# A helical minibinder against dephospho-CoA kinase

The starting design is a 75-residue minibinder that lays three helices against helices and loops of its target, dephospho-CoA kinase from Gammaproteobacteria.

Target sequence: MGYTVALTGGIGSGKSTVASAFAHLGITVIDADMIARQVVEPGTPALEAIVERYGAQMLQADGSLNRRLLRETIFSHPTEKSWLNSLLHPLIQAETQRQMTQAASPYVLWVVPLLVENRLWQKADRVLVVDVSRETQLRRTVQRDNVTKEHAEQILAAQATRDARLAVADDVIDNNGTPDAIASDVAHLHTRYLKLAAQADSQEKP

Starting design: GDEENEAYIEEISDELFSLFFDGYPDDALELMFEVNSDLSEIGDPEIGDRLFRELFEIYLELYQWFKDFERELFQ

Binder helix 1 sits against target R67, R68 and R71. Helix 2 runs past target I11, R144 and I155, while helix 3 reaches from target H151 to the surface around L88, H89 and L114. Every structure and effect described here comes from computer modelling, with nothing measured in a laboratory.

Each swap changes a binder residue in the working design, meaning the best design so far.

## Around the loop between helices 1 and 2

Binder P25 rests against target P113. Is P25->I good or bad for binding?

Prediction: Neither good nor bad. Isoleucine keeps that contact and reaches target L114, while binder L29 parts from target Q159. The changes may offset each other, and the swap is not kept.

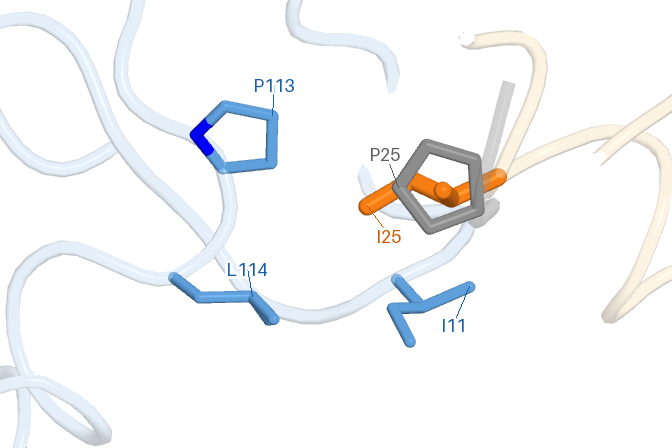
P25->I is shown with the old side chain in gray, the new one in orange, and target I11, P113 and L114 in blue. Dashes in these pictures mark polar contacts in a single prediction; some don't hold up in repeat predictions, and the text doesn't count them.

Binder D22 touches target R37 and forms a salt bridge with R67, while binder Q75 only grazes target K123. What is your verdict on D22->Q with Q75->S: a help, a hindrance, or neither?

Prediction: Neither, really. Q22 gives up the salt bridge but lies against both arginines, and its backbone hydrogen-bonds to target R37. S75 stays at the margin. The new contacts may make up for the lost charge pair. Neither swap is retained.

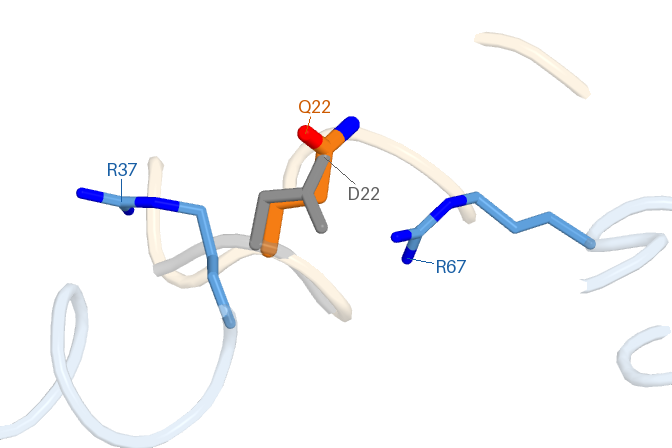
D22->Q is shown beside target R37 and R67.

Binder G23, in the loop, makes only faint contact with target D33 and M34. With G23->S, is binding tightened or loosened?

Prediction: Tightened, by the look of it. Serine sits against target D33 and hydrogen-bonds to it. Target R37 gains hydrogen bonds with binder Y24 and the backbone of binder D22 and S23. Replacing flexible glycine plausibly steadies the loop and fills space beside the target. This becomes the working design.

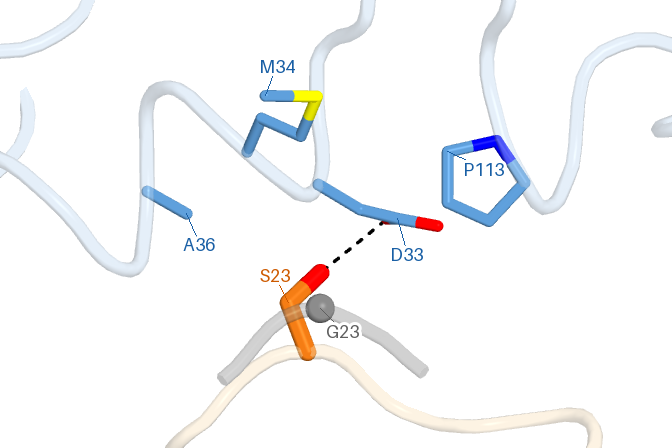
G23->S is shown with target D33, M34, A36 and P113.

## Aromatic contacts and their polar neighbours

Binder F33 nestles among target T141, V142, A152, I155 and L156, and binder D38 pairs with target R144. Rank F33->W plus D38->L against the working design: which binds more strongly?

Prediction: The working design appears stronger and stays. Tryptophan trades target V142 for R140, and leucine finds no lasting partner. Extra ring bulk, the missing salt bridge, or both could be responsible.

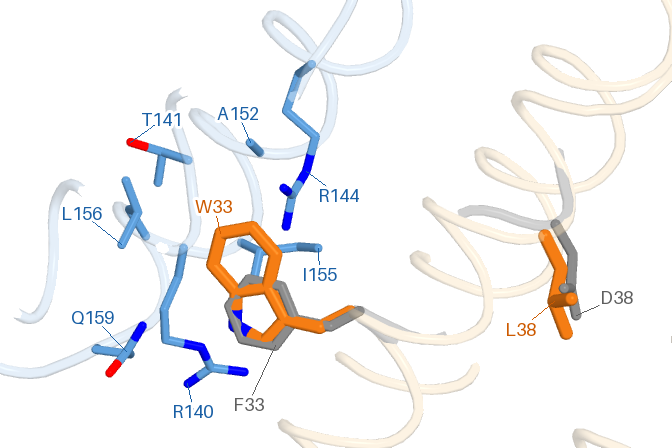
F33->W and D38->L are shown with target R140, T141, R144, A152, I155 and L156.

Binder F17 lies against target R67, L70, R71 and I74, while binder D22 engages target R37 and R67. Is binding diminished by F17->K with D22->M?

Prediction: No, it is undiminished. Lysine touches target R71 and E72, methionine has no stable contact, and salt bridges to target R67 and R71 disappear. The contacts do not explain why these losses cost so little. Both swaps are set aside.

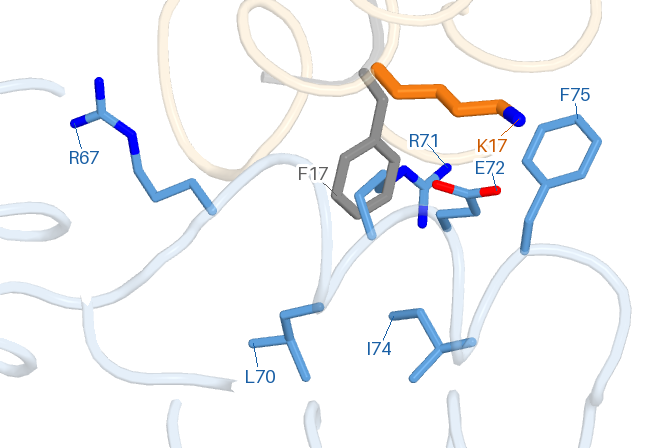
F17->K is shown with target R67, L70, R71, E72 and I74.

Binder F56 leans on target Q154 and I155. Up, down, or flat: binding after F56->Q?

Prediction: Flat. Glutamine replaces that packing with a hydrogen bond to the backbone of target Q154, which suggests a ring is optional here. The working design keeps F56.

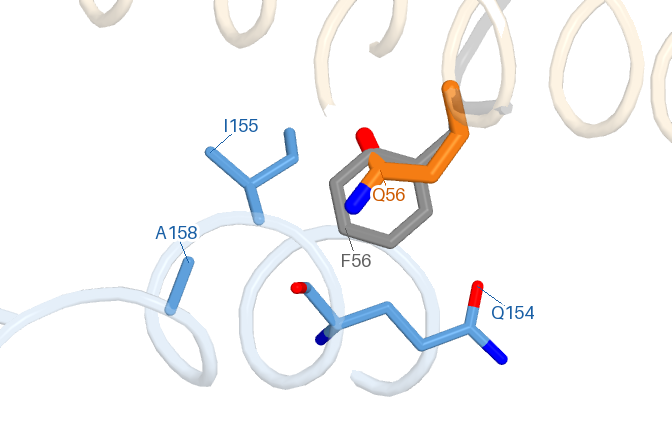
F56->Q is shown near target Q154, I155 and A158.

Binder S18 touches target R67. Is S18->T good or bad for binding?

Prediction: Neither. Threonine meets the same arginine, though binder F21 loses touch with it. The two small hydroxyl side chains seem interchangeable, and S18 remains.

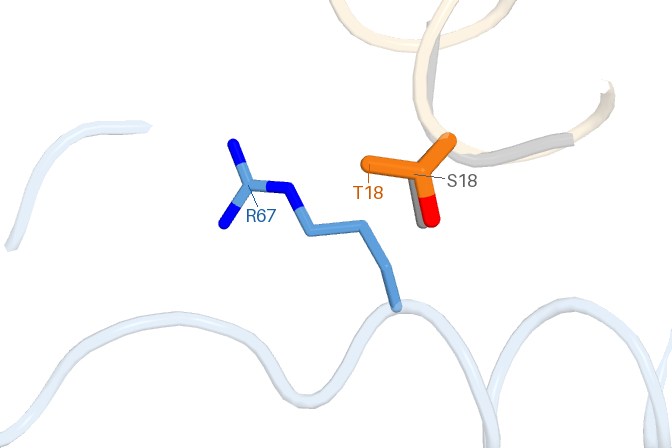
S18->T is shown next to target R67.

Binder S18 thus still meets target R67, and binder F56 still meets target Q154 and I155. Would you call S18->T together with F56->Y a help, a hindrance, or neither?

Prediction: Neither, really. Threonine keeps the arginine contact. Tyrosine leaves target I155 but stays against Q154 and hydrogen-bonds to its backbone. As with glutamine, a polar contact may compensate for lost packing. The working design is unchanged.

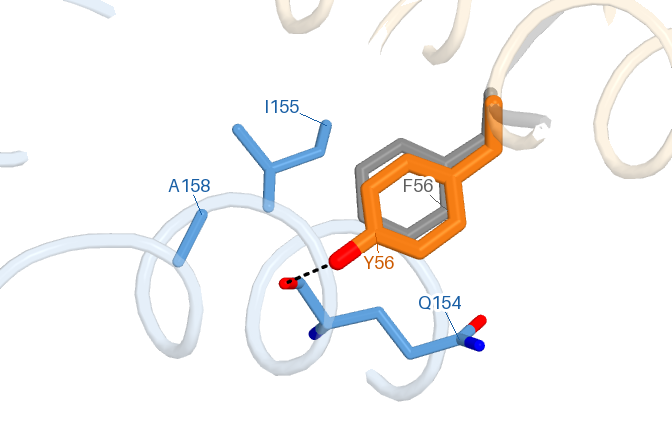
F56->Y is shown near target Q154, I155 and A158.

Binder E41 forms a salt bridge with target R144. Does E41->D tighten or loosen binding?

Prediction: Seemingly neither. The shorter acid still reaches the arginine and adds a hydrogen bond to target N146. Either length apparently serves the charge pair, and E41 stays.

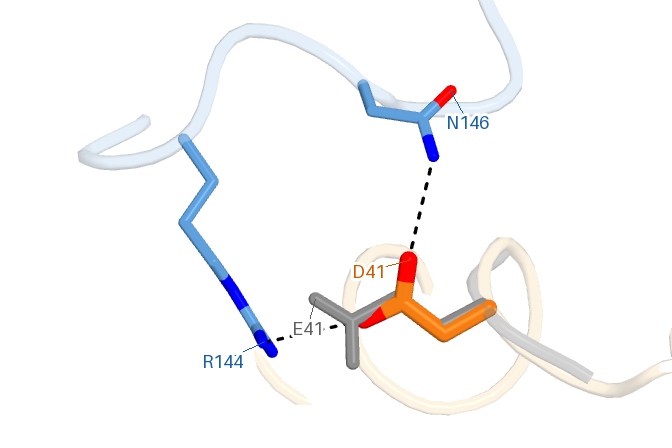
E41->D is shown with target R144 and N146.

## The end of helix 3

Binder E70 touches target V112, L114 and L120, and hydrogen-bonds to target N118 and the L114 backbone. Rank E70->M against the working design: which binds more strongly?

Prediction: Neither; they look equivalent. Methionine loses those interactions and settles on target P113, which binder P25 no longer touches. Perhaps the cost of taking an acid out of water offsets the value of its hydrogen bonds. The swap is not carried forward.

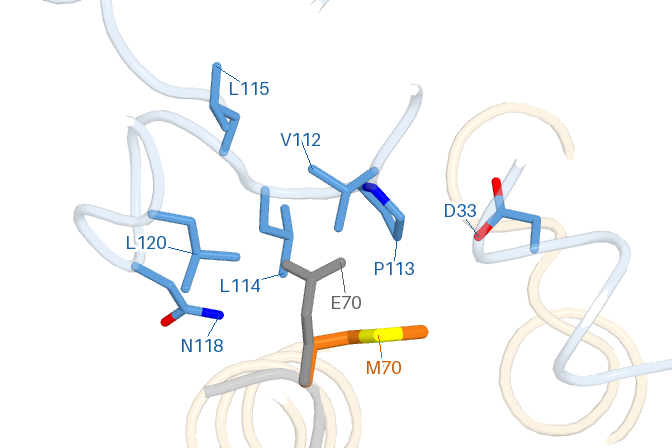
E70->M is shown among target V112, P113, L114, N118 and L120.

Binder F69 fits against target N85, L88, H89 and I92, and its backbone hydrogen-bonds to that histidine. Is binding diminished in the F69->L design?

Prediction: Yes, diminished. Leucine retains target N85 and L88 but loses H89 and I92, and binder S23 loses its hydrogen bonds to the target. Hydrophobic character alone seems insufficient, as spanning this patch probably takes the broader ring. F69 stays.

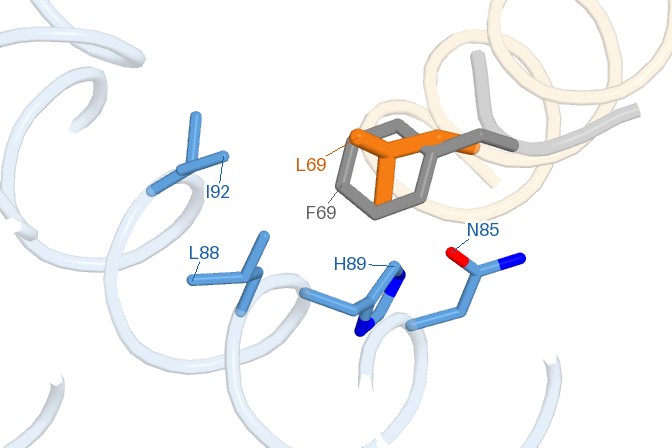
F69->L is shown with target N85, L88, H89 and I92.

## The outer contacts and the loop

Binder E10 makes a salt bridge with target R71. Up, down, or flat: binding after E10->D?

Prediction: Flat. Aspartate makes the same bridge, so side-chain length seems unimportant here. E10 is retained.

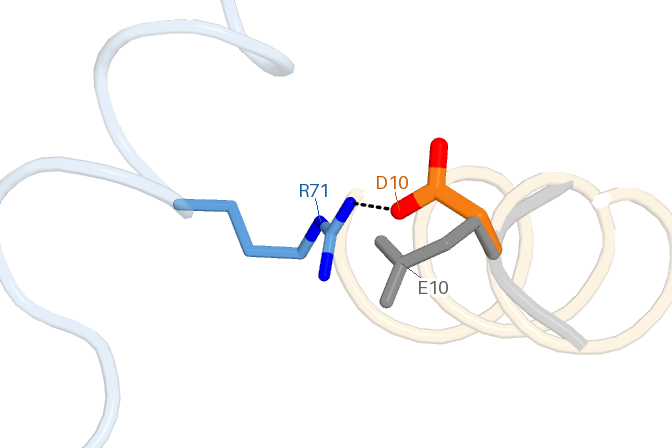
E10->D is shown beside target R71.

Binder S23 rests on target D33 and hydrogen-bonds to it, while its backbone bonds to target R37. Is S23->Y good or bad for binding?

Prediction: Neither good nor bad. Tyrosine gives up those bonds but spreads across target A32, D33, A36 and P113. Since such different residues perform alike, having a side chain here may matter more than any particular hydrogen bond. S23 remains.

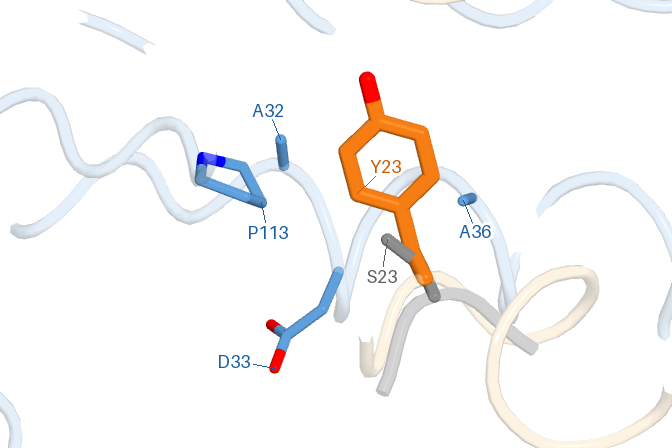
S23->Y is shown with target A32, D33, A36 and P113.

Binder L73 contacts target H89, I92 and Q93. What is your verdict on L73->A: a help, a hindrance, or neither?

Prediction: Neither, really. Alanine still touches target H89 and keeps a hydrogen bond from its backbone to target Q93. Binder F74 picks up target I92, possibly covering for the missing bulk. The working design keeps L73.

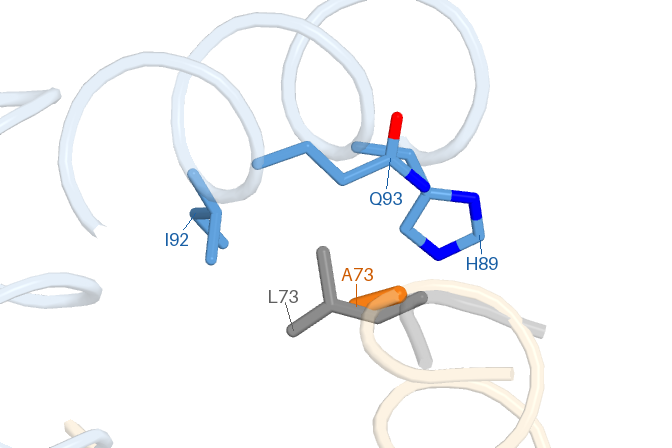
L73->A is shown near target H89, I92 and Q93.

## Across helices 2 and 3

Binder S37 lies against target R144, and binder Y63 against target L114. With S37->A and Y63->R, is binding tightened or loosened?

Prediction: Tightened, it appears. Alanine stays against target R144, which gains a salt bridge with binder E34. Arginine moves to target A158 and hydrogen-bonds to its backbone. Alanine may stabilize helix 2, and arginine's long reach may suit that backbone site, but their contributions cannot be separated. Both swaps join the working design, even though binder S23 loses its hydrogen bonds to the target.

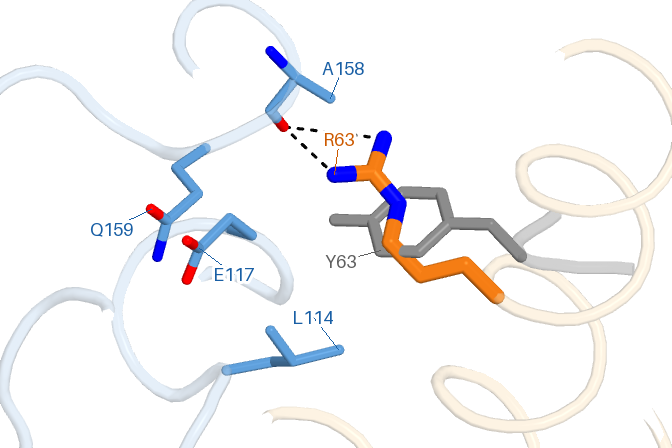
Y63->R is shown with target L114, E117, A158 and Q159.

Binder F52 covers target H151 and I155, and binder F69 now sits on target L88, H89 and I92. Rank F52->T plus F69->T against the working design: which binds more strongly?

Prediction: The working design, by a wide margin. T52 holds only target H151, and T69 only target H89. Small polar side chains probably leave these hydrophobic surfaces poorly covered. That agrees with the leucine result at binder position 69, although each swap's share of the loss is unknown. Both are dropped.

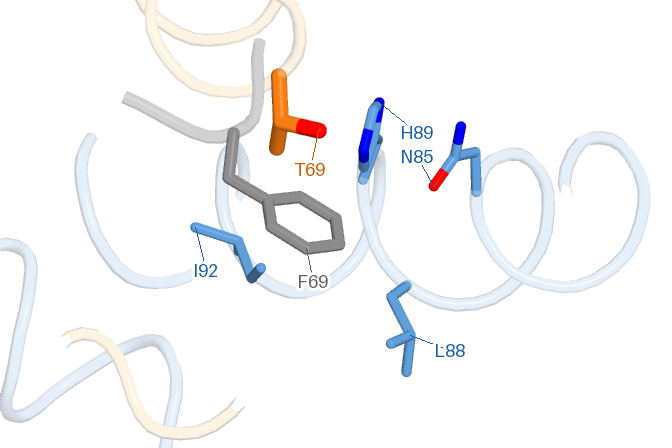
F69->T is shown with target N85, L88, H89 and I92.

Binder L29 touches target I11, I155 and Q159. Is binding diminished in the L29->A design?

Prediction: No; it is enhanced. Alanine hardly reaches those residues, but binder F33 now meets target I11, binder Y59 hydrogen-bonds to target Q159, and binder R63 forms a salt bridge with target E117. Removing bulk may let the surrounding side chains seat better. The swap enters the working design.

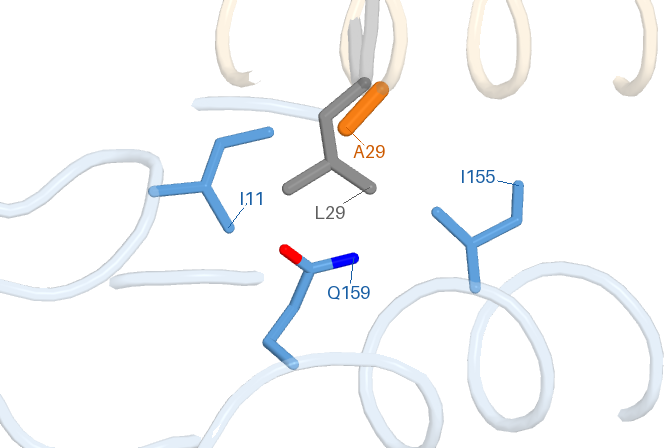
L29->A is shown among target I11, I155 and Q159.

Binder D49 lies against target H151 and hydrogen-bonds to it, and binder Y59 bonds to target Q159. Up, down, or flat: binding after D49->Q with Y59->L?

Prediction: Down. Glutamine shifts to target V147, leucine makes no consistent contact, and binder E34 loses its bridge to target R144. Losing the hydrogen bonds is a plausible cause, though neither swap is tested alone. Neither is kept.

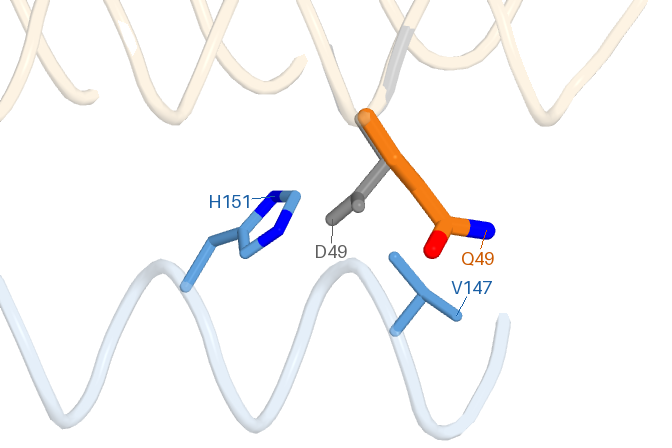
D49->Q is shown beside target V147 and H151.

## The whole interface

The best design overall carries G23->S, L29->A, S37->A and Y63->R. It is predicted to bind far better than the starting design, and its interface is modelled with confidence.

Final design: GDEENEAYIEEISDELFSLFFDSYPDDAAELMFEVNADLSEIGDPEIGDRLFRELFEIYLELRQWFKDFERELFQ

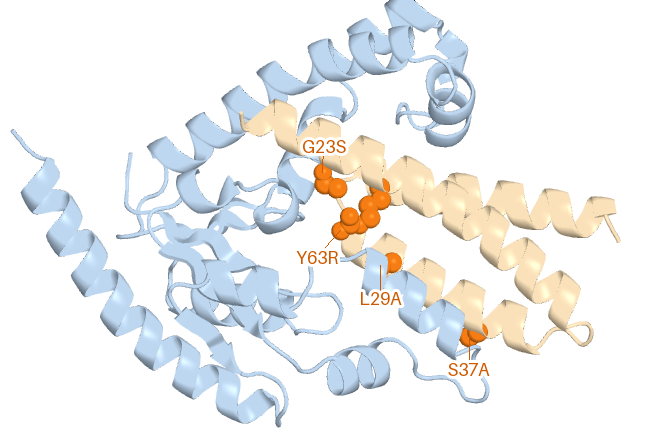
The final complex is shown with the target in pale blue, the binder in pale orange, and the side chains that differ from the start as orange spheres.

The predictions favor a broad aromatic ring at binder position 69, spanning target L88, H89 and I92. They also favor a small residue at binder position 29, and serine or tyrosine over glycine at 23. Binder A37 and R63 are favored as a pair, with alanine beside target R144 and arginine reaching target E117 and A158.

Paired swaps give less certain support for keeping binder F33 and F52 against target I155, and binder D38, D49 and Y59 as polar partners for target R144, H151 and Q159, respectively. Binder positions 10, 18, 25, 41, 56, 70 and 73 accept the alternatives tried with little predicted change, as do 17, 22 and 75 in paired swaps.

What the predictions disfavor is shrinking binder F69, above all to threonine alongside F52->T, enlarging binder F33 while removing the acid at 38, and giving up the hydrogen bonds of binder D49 and Y59 together.